Student: What is the target?

Tutor: An animal cyclin-dependent kinase. The site covers a helix, neighboring strands and loops. Structures and binding changes here are computed, not measured in a lab.

Student: These are the sequences.

Target: MASPVPSQSSPERYVQAAEIGSGAYGIVYKARDTETGHFVALKSVRIPIGEEGMPVSTIREISLLRHLCQLDHPNIVKLLDVCDVMDVGRSEMMLTLVFELVDQDLAQYLERCPPPGLSSSTIKVLMQQLLSGVEYLHSHRVTHRDLKPQNILIACDKKLKLTDFGLSRVYSFQMALTPVVVTMWYRAPEVLLQASYATPVDMWSVGCIFAELHRRRPLFRGQSDKDQLHKIFEVIGLPPEDQWPDVALPWSSFRQTGQRSFLDLVQEICNHGLDLLERMLCFNPDHRITAEQSLSHSYFDDEQGDEEEEDDDDTEVEEEDDDEGVDVGQERSLSVASSRMSLSTDDSGSHSQFGVSDDSQSQEITPTNVR

Starting minibinder: SKLERLEAELDALMAQFTREGLWVINEGDGPMNEKDQAQLEKINRKVRKAMKRVAKQEAADAAAQ

Here is the predicted structure of the unmutated complex.
């Protein structure tokens, strides 16, 4: 039998110090925990209360988040406490979620990285952690839906932690109250097309982030949902018409263009990395590589036997990822042959039509947010 | 006042629902089952009744001025 847990911490335990973020989920504050003296991150979420009383499904969603964050996965942000704050009004209540404070996100980390950029070994370590966090969420049937560099935290020891997941009902409610512009640059084609989606949307976002780790710039920088799709198709090609989903935006809205090579856009990527990237940025979500399969990809094997010289720079890498092996500037190789993934297990059996989230962060109002 | 007492009862029921839903019922493995959802709905019926009592008292107090 579980012991009862207090429903709230003492009233002034957390003293707010500064706003450190805002978005679809509301405002995030840096605060000092007066019991430990450590700084924490506070995220307040609003819960609607209607004529049917307390919303069971929203409380369940928050309970699942608490459970996932408290299981201590190294690549998931830790939830330290939950405080309820009653009486925002009879139509809603507010819960304050208390997370470990991580001072830097991946966007800031990339911005602060000196030329020539991240070493291939550093990118591999970051990708392994990102995929581990995503695989953890997907094994629990949770789709993040808004993976982007700003939602990926980097601790001072280069540990990567996912944040801002698992609150789709809360985000939908808060977006109705305070619409914000959200970035579409990491959205999968099925989301942009307003088709049904599941966990594979996160793997598309992971692919975009993977390319960005090499490029230090977003791979696809659209100005609208349609422009975003256009930029995507310039790289992966327009899919055959018979693969187009049953959606309002017709296939004929897009023109066949010359297909750019991923090598032109991501010139430092090794052959196994290129194969992995191409499998992530697959138009058909049913054929897209999963997080679990990605972790088994030969990109992460030590036995690929190429000239990748990893020196011993794990001794100190302070703001410079100087993989100083003599193999600088990876040669462009078009050999695509041997890195086939044999694992095509799709563990998104929890696929939901409803999974399309309002956690869009584009500054444009898009119809996709209402699904 | 009577309104203040009714509001305190409502607040206690909402806190009970939140505590049971976040910590007690979902302690342990996995998703809320039908038994646990029925337990939360039982509490939620009491919340709805308390909400109606508060609304009725608010209307009565407003009419009395």

Each variant makes replacements in the binder's parent sequence, the best so far. Binder A15, R19 and P31 graze target M86, V5 and R60, respectively. What does A15→K/R19→Q/P31→A do to binding?

Tutor: Nothing notable; predicted binding holds steady, so the parent stays. Q19 only brushes the target, and K15 and A31 make no lasting contact, suggesting these positions contribute little here.

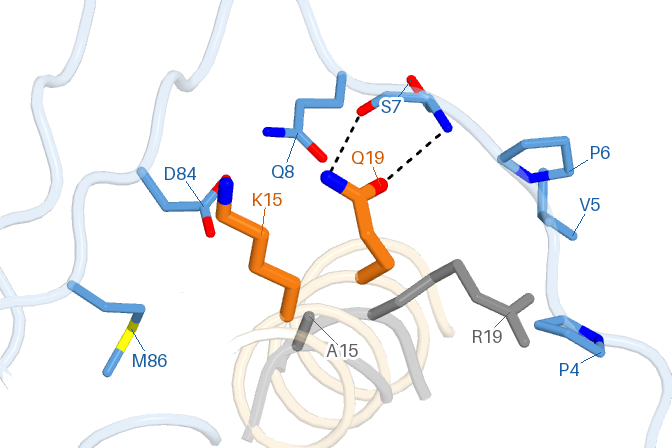
R19→Q/A15→K near target V5 and M86, with old side chains gray, new ones orange and target residues blue. The close-ups each come from a single predicted structure, whose polar contacts are dashed; the discussion ignores those that don't recur across predictions.

Student: G21's backbone hydrogen-bonds to target S63, and V47 rests against target M54. Is binding lost with G21→Q/V47→A?

Tutor: Yes, predicted binding declines sharply, with no reliable pose. Glutamine may crowd the backbone contact, or alanine may cover M54 poorly.

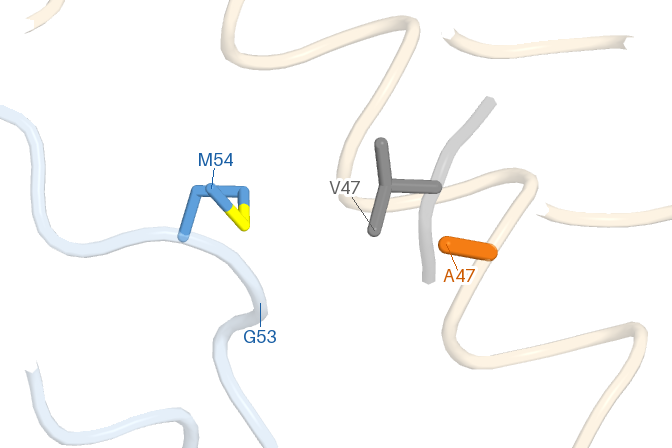
V47→A overlaid on the parent pose, by target G53 and M54.

Student: E7 salt-bridges target R90, F17 touches target M54, V56 and I59, and R48 hydrogen-bonds to target E52's backbone. Does E7→D/F17→Y/R48→K make the binder less sticky?

Tutor: Yes, less sticky in the prediction, and its placement is uncertain. Shorter charged residues may not reach their partners, or tyrosine's hydroxyl may suit the greasy patch badly.

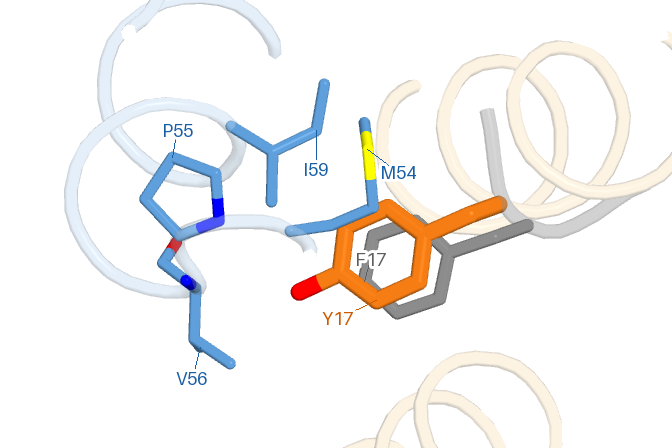
F17→Y beside target M54, V56 and I59.

Student: W23 lies against target V5 and R66, and R48 against target E52. What does W23→Y/R48→Y do?

Tutor: It greatly weakens predicted binding, leaving no dependable pose. Losing either tryptophan's broad ring or arginine's hydrogen bond could be responsible.

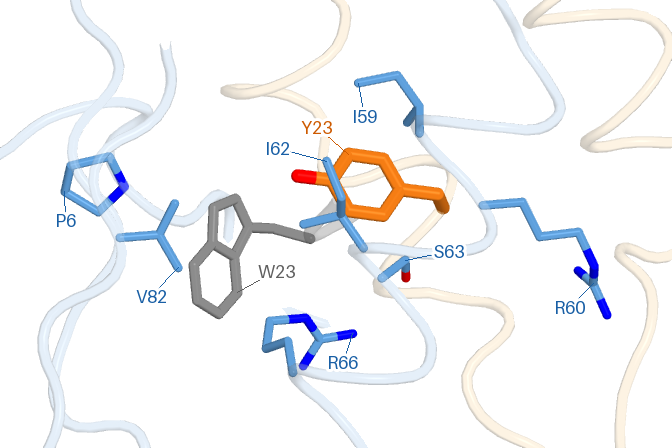
W23→Y overlaid on the parent pose, near target I62 and R66.

Student: L10 grazes target R90, and R19 target V5. Is binding lost with L10→F/R19→D?

Tutor: Yes, predicted binding plummets and the pose is unresolved. Such faint original contacts don't explain it.

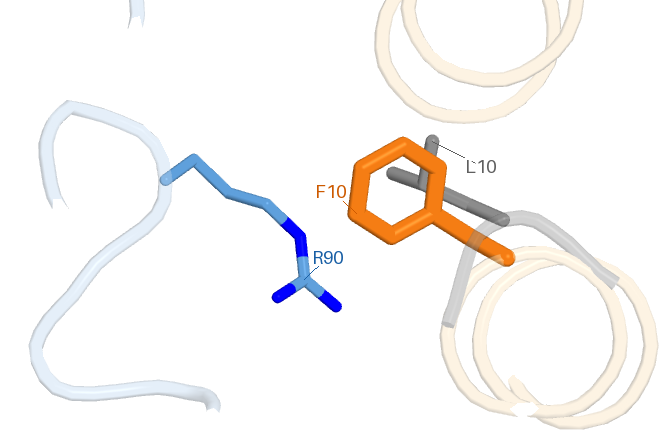
L10→F overlaid on the parent pose, by target R90.

Student: M14 touches target I49, M54 and M86; V24 has no steady partner. Is M14→Q/V24→I less sticky?

Tutor: No, it's predicted to be stickier and becomes the parent. Q14 keeps only M54, while I24's backbone hydrogen-bonds to target S63. Binder L22 gains target L95, and binder E58 salt-bridges target R90. The binder may seat better, though neither replacement alone gets credit.

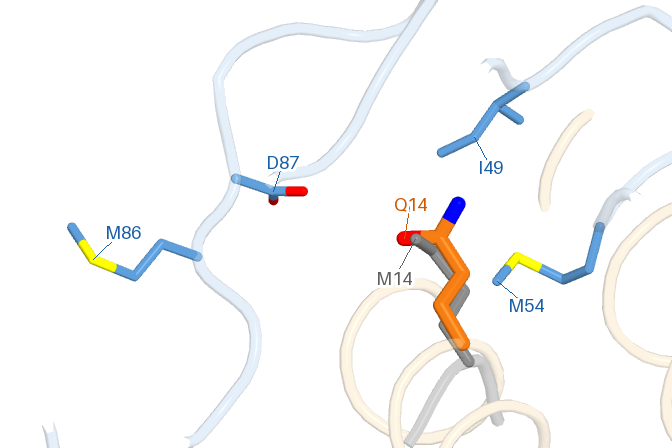
M14→Q among target I49, M54 and M86.

Student: R19 now touches target Q8, and G21 still bonds to target S63. What does R19→Q/G21→E do?

Tutor: It weakens predicted binding severely, with no trustworthy pose. R19→Q was tolerated earlier, so suspicion falls on position 21, which may lack room for a long side chain.

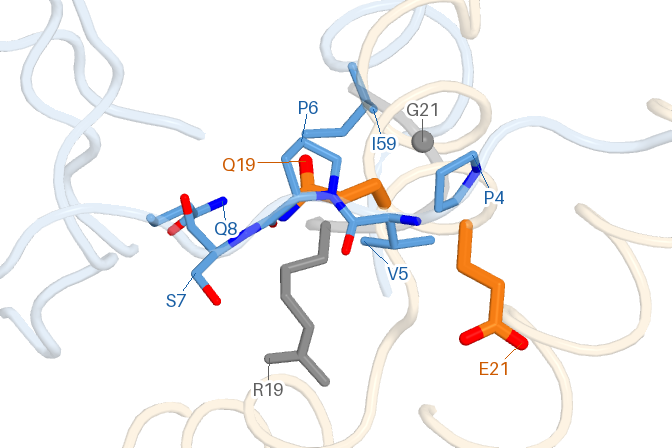
R19→Q/G21→E overlaid on the parent pose, near target Q8 and I59.

Student: E7 pairs with target R90; E20 has no steady contact. Is binding lost with E7→D/E20→D?

Tutor: Yes, it falls steeply in the model, which finds no settled pose. Aspartate keeps the charge but is shorter and favors helices less, possibly unsettling the first helix.

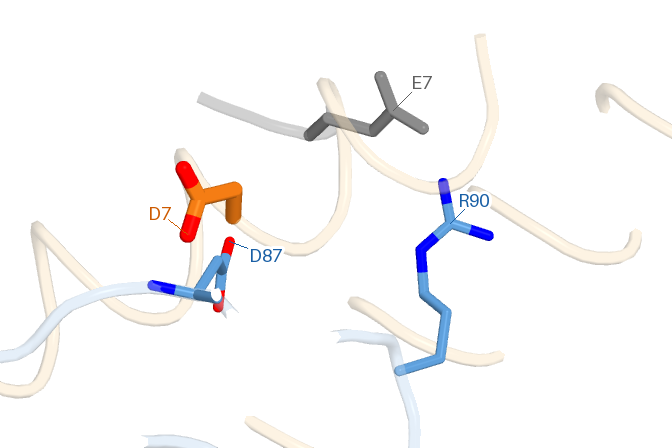
E7→D overlaid on the parent pose, by target D87 and R90.

Student: L22 touches target I62 and L95, its backbone bonding to target S63 and R66. P31 grazes target R60, and E58 pairs with target R90. Is L22→A/P31→F/E58→Y less sticky?

Tutor: No, predicted binding improves, making this the parent. The pose shifts: A22 skims the target strand around V82, F31 meets target L64 and H67, and Y58 has no steady partner. Binder D11 and Q14 bond to target R90, and F17 adds target P55, though I24's bond disappears. The new seating probably outweighs the losses.

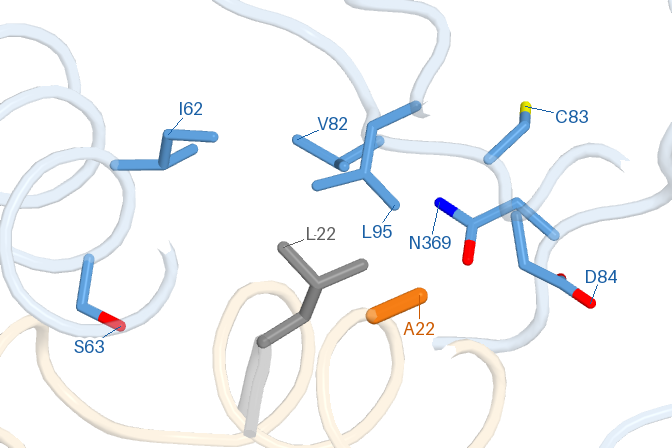
L22→A near target I62, V82 and L95.

Student: F17 sits among target M54, P55, V56, I59 and M93. F31 touches target L64 and H67, and M32 target I59 and R60. What does F17→Y/F31→L/M32→I do?

Tutor: It weakens predicted binding drastically, and placement is uncertain. Tyrosine again accompanies a loss, hinting that this nonpolar pocket dislikes a hydroxyl, but the loop replacements could contribute.

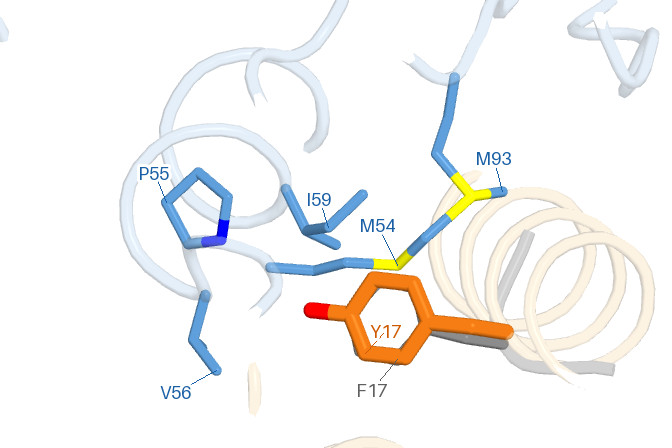
F17→Y among target M54, I59 and M93.

Student: N44 hydrogen-bonds to the backbone of target E52 and M54, V47 touches M54, and M32 lies on target I59 and R60. Is binding lost with M32→D/N44→M/V47→F?

Tutor: Yes, a large predicted decline, without a credible pose. Methionine cannot reproduce asparagine's bonds, phenylalanine may crowd M54, and aspartate gives up nonpolar packing. Any could matter.

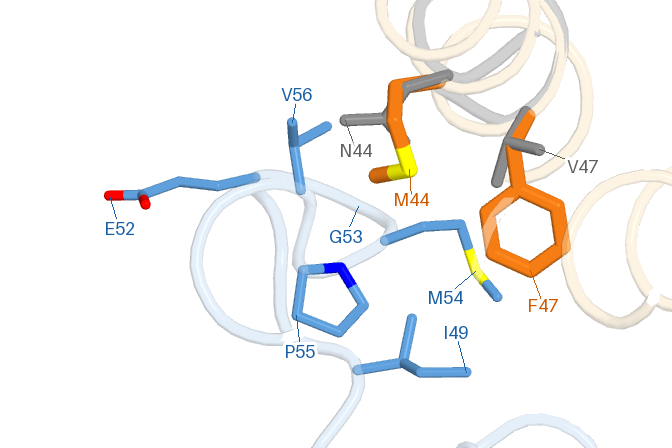
N44→M/V47→F overlaid on the parent pose, by target E52 and M54.

Student: D11 salt-bridges target R90, and A22 skims target V82 and L95. Is D11→I/A22→P less sticky?

Tutor: Yes, far less by prediction, with no clear pose. Isoleucine removes the charge pair, and proline probably distorts the helix.

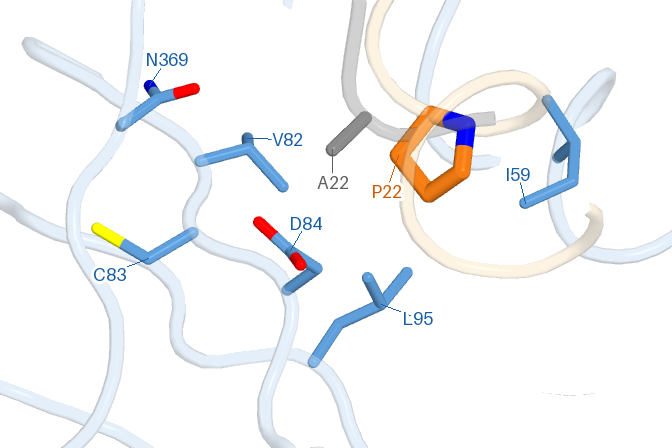
A22→P overlaid on the parent pose, near target V82 and L95.

Student: E27 has no steady contact; F31 touches target L64 and H67. What does E27→R/F31→P do?

Tutor: It strengthens predicted binding, giving a new parent. R27 finds no lasting partner, and P31 keeps H67. Binder D29 and G30 lose their backbone bonds to the target, while M32's backbone gains one to target S63. Proline may set the loop favorably for this pose, or the charge change may help.

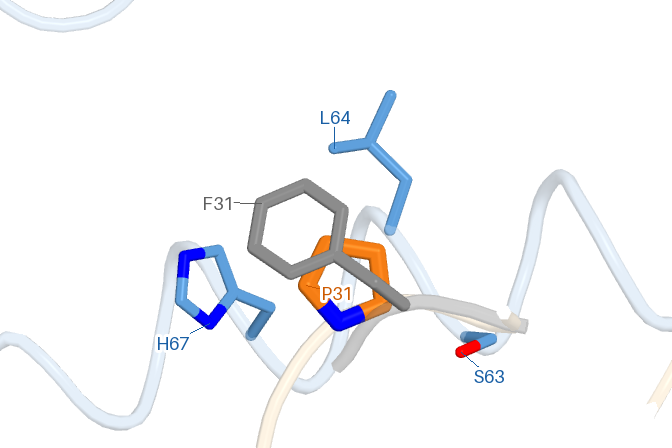
F31→P by target S63, L64 and H67.

Student: E7 packs and pairs with target R90; R19 grazes target D84 and M86. Is binding lost with E7→Y/R19→K?

Tutor: Yes, heavily in the prediction, and no pose is convincing. Lysine keeps the charge at a marginal contact, so a bulky ring beside R90 seems the likelier cause.

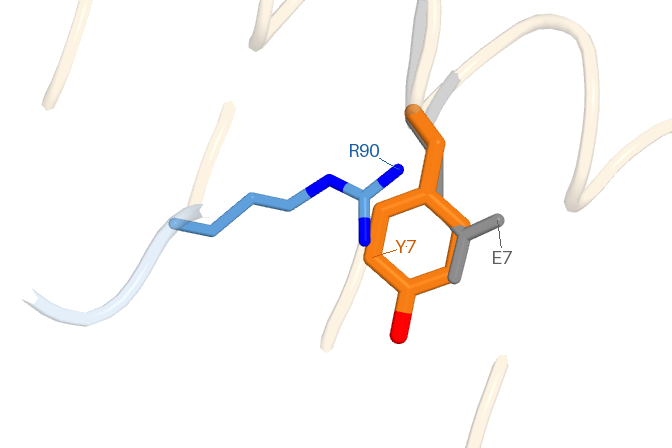
E7→Y overlaid on the parent pose, by target R90.

Student: Q14 touches target M54 and bonds to target R90's backbone, while F17 occupies its pocket. Is Q14→N/F17→W less sticky?

Tutor: Yes, predicted to be much less sticky. N14 touches target I49 and M54 but loses R90. W17 loses target V56 and M93, and binder V47 leaves M54. Asparagine seems too short, and tryptophan may be too large.

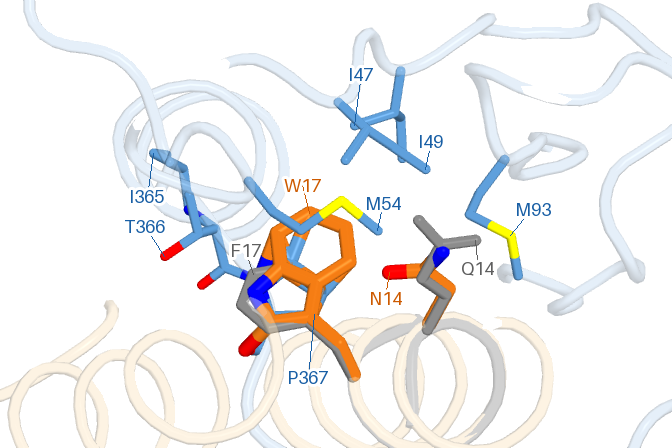
F17→W/Q14→N near target I49, M54 and M93, with the parent overlaid on the new pose.

Student: E7 pairs with target R90, G30 grazes target S63 and H67, and R48 bonds to target E52. What does E7→A/G30→Q/R48→E do?

Tutor: It greatly weakens predicted binding. The binder sits differently, with Q30 on target R141 and A7 and E48 merely brushing target R66 and R60. Losing anchors, plus possible repulsion between E48 and target E52, may displace it.

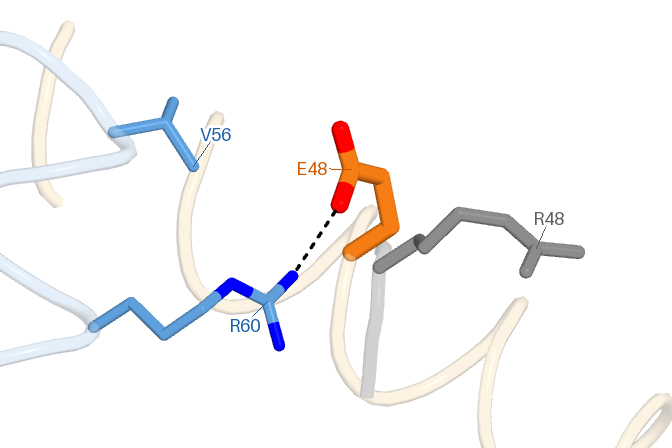
R48→E near target V56 and R60, with the parent overlaid on the new pose.

Student: Q37 grazes target V56 and R60, and E7 still pairs with target R90. Is binding lost with E7→R/Q37→M?

Tutor: No, it's preserved in the prediction, and the parent stays. R7 packs against R90 despite their like charges, though binder L10 and Q14 lose that packing. M37 settles on V56, perhaps compensating. So E7's salt bridge seems dispensable here.

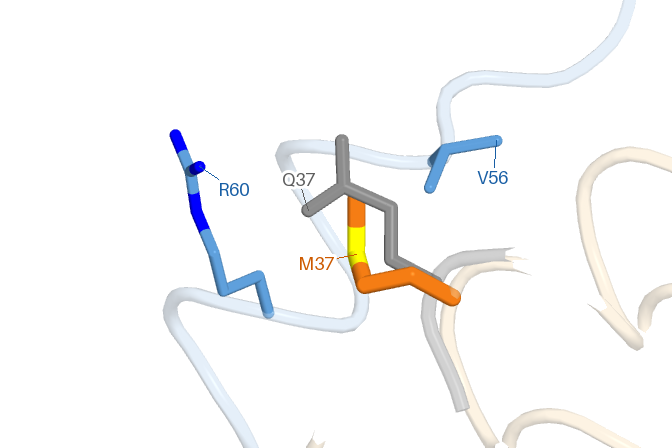
Q37→M by target V56 and R60.

Student: Which design is best overall?

Tutor: The one carrying M14→Q/L22→A/V24→I/E27→R/E58→Y, with P31 restored. Its modelled interface is confident, and predicted binding is far better than at the start.

Final binder: SKLERLEAELDALQAQFTREGAWIINRGDGPMNEKDQAQLEKINRKVRKAMKRVAKQYAADAAAQ

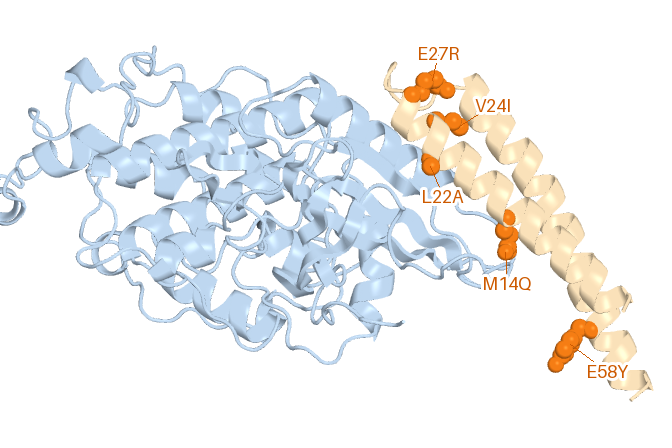
The final complex, target pale blue and binder pale orange, with side chains differing from the start as orange spheres.

Student: What does this target want from a binder?

Tutor: The predictions favor nonpolar cover for target M54, V56 and I59, supplied by binder F17, M32, L40 and V47. Binder I25 spans the target's helix and strand, with N26 bonding to target D81 and V82.

Polar anchors flank that core: binder N44 and R48 bond to the target backbone around E52, while acidic D11 and the long amide of Q14 hold target R90. At position 7, long, flexible charged side chains fare best.

Since replacements came in groups, the warnings are tentative. The predictions disfavor tyrosine or tryptophan at binder position 17, long side chains at 21, proline at 22, resizing V47, and replacing N44 or R48.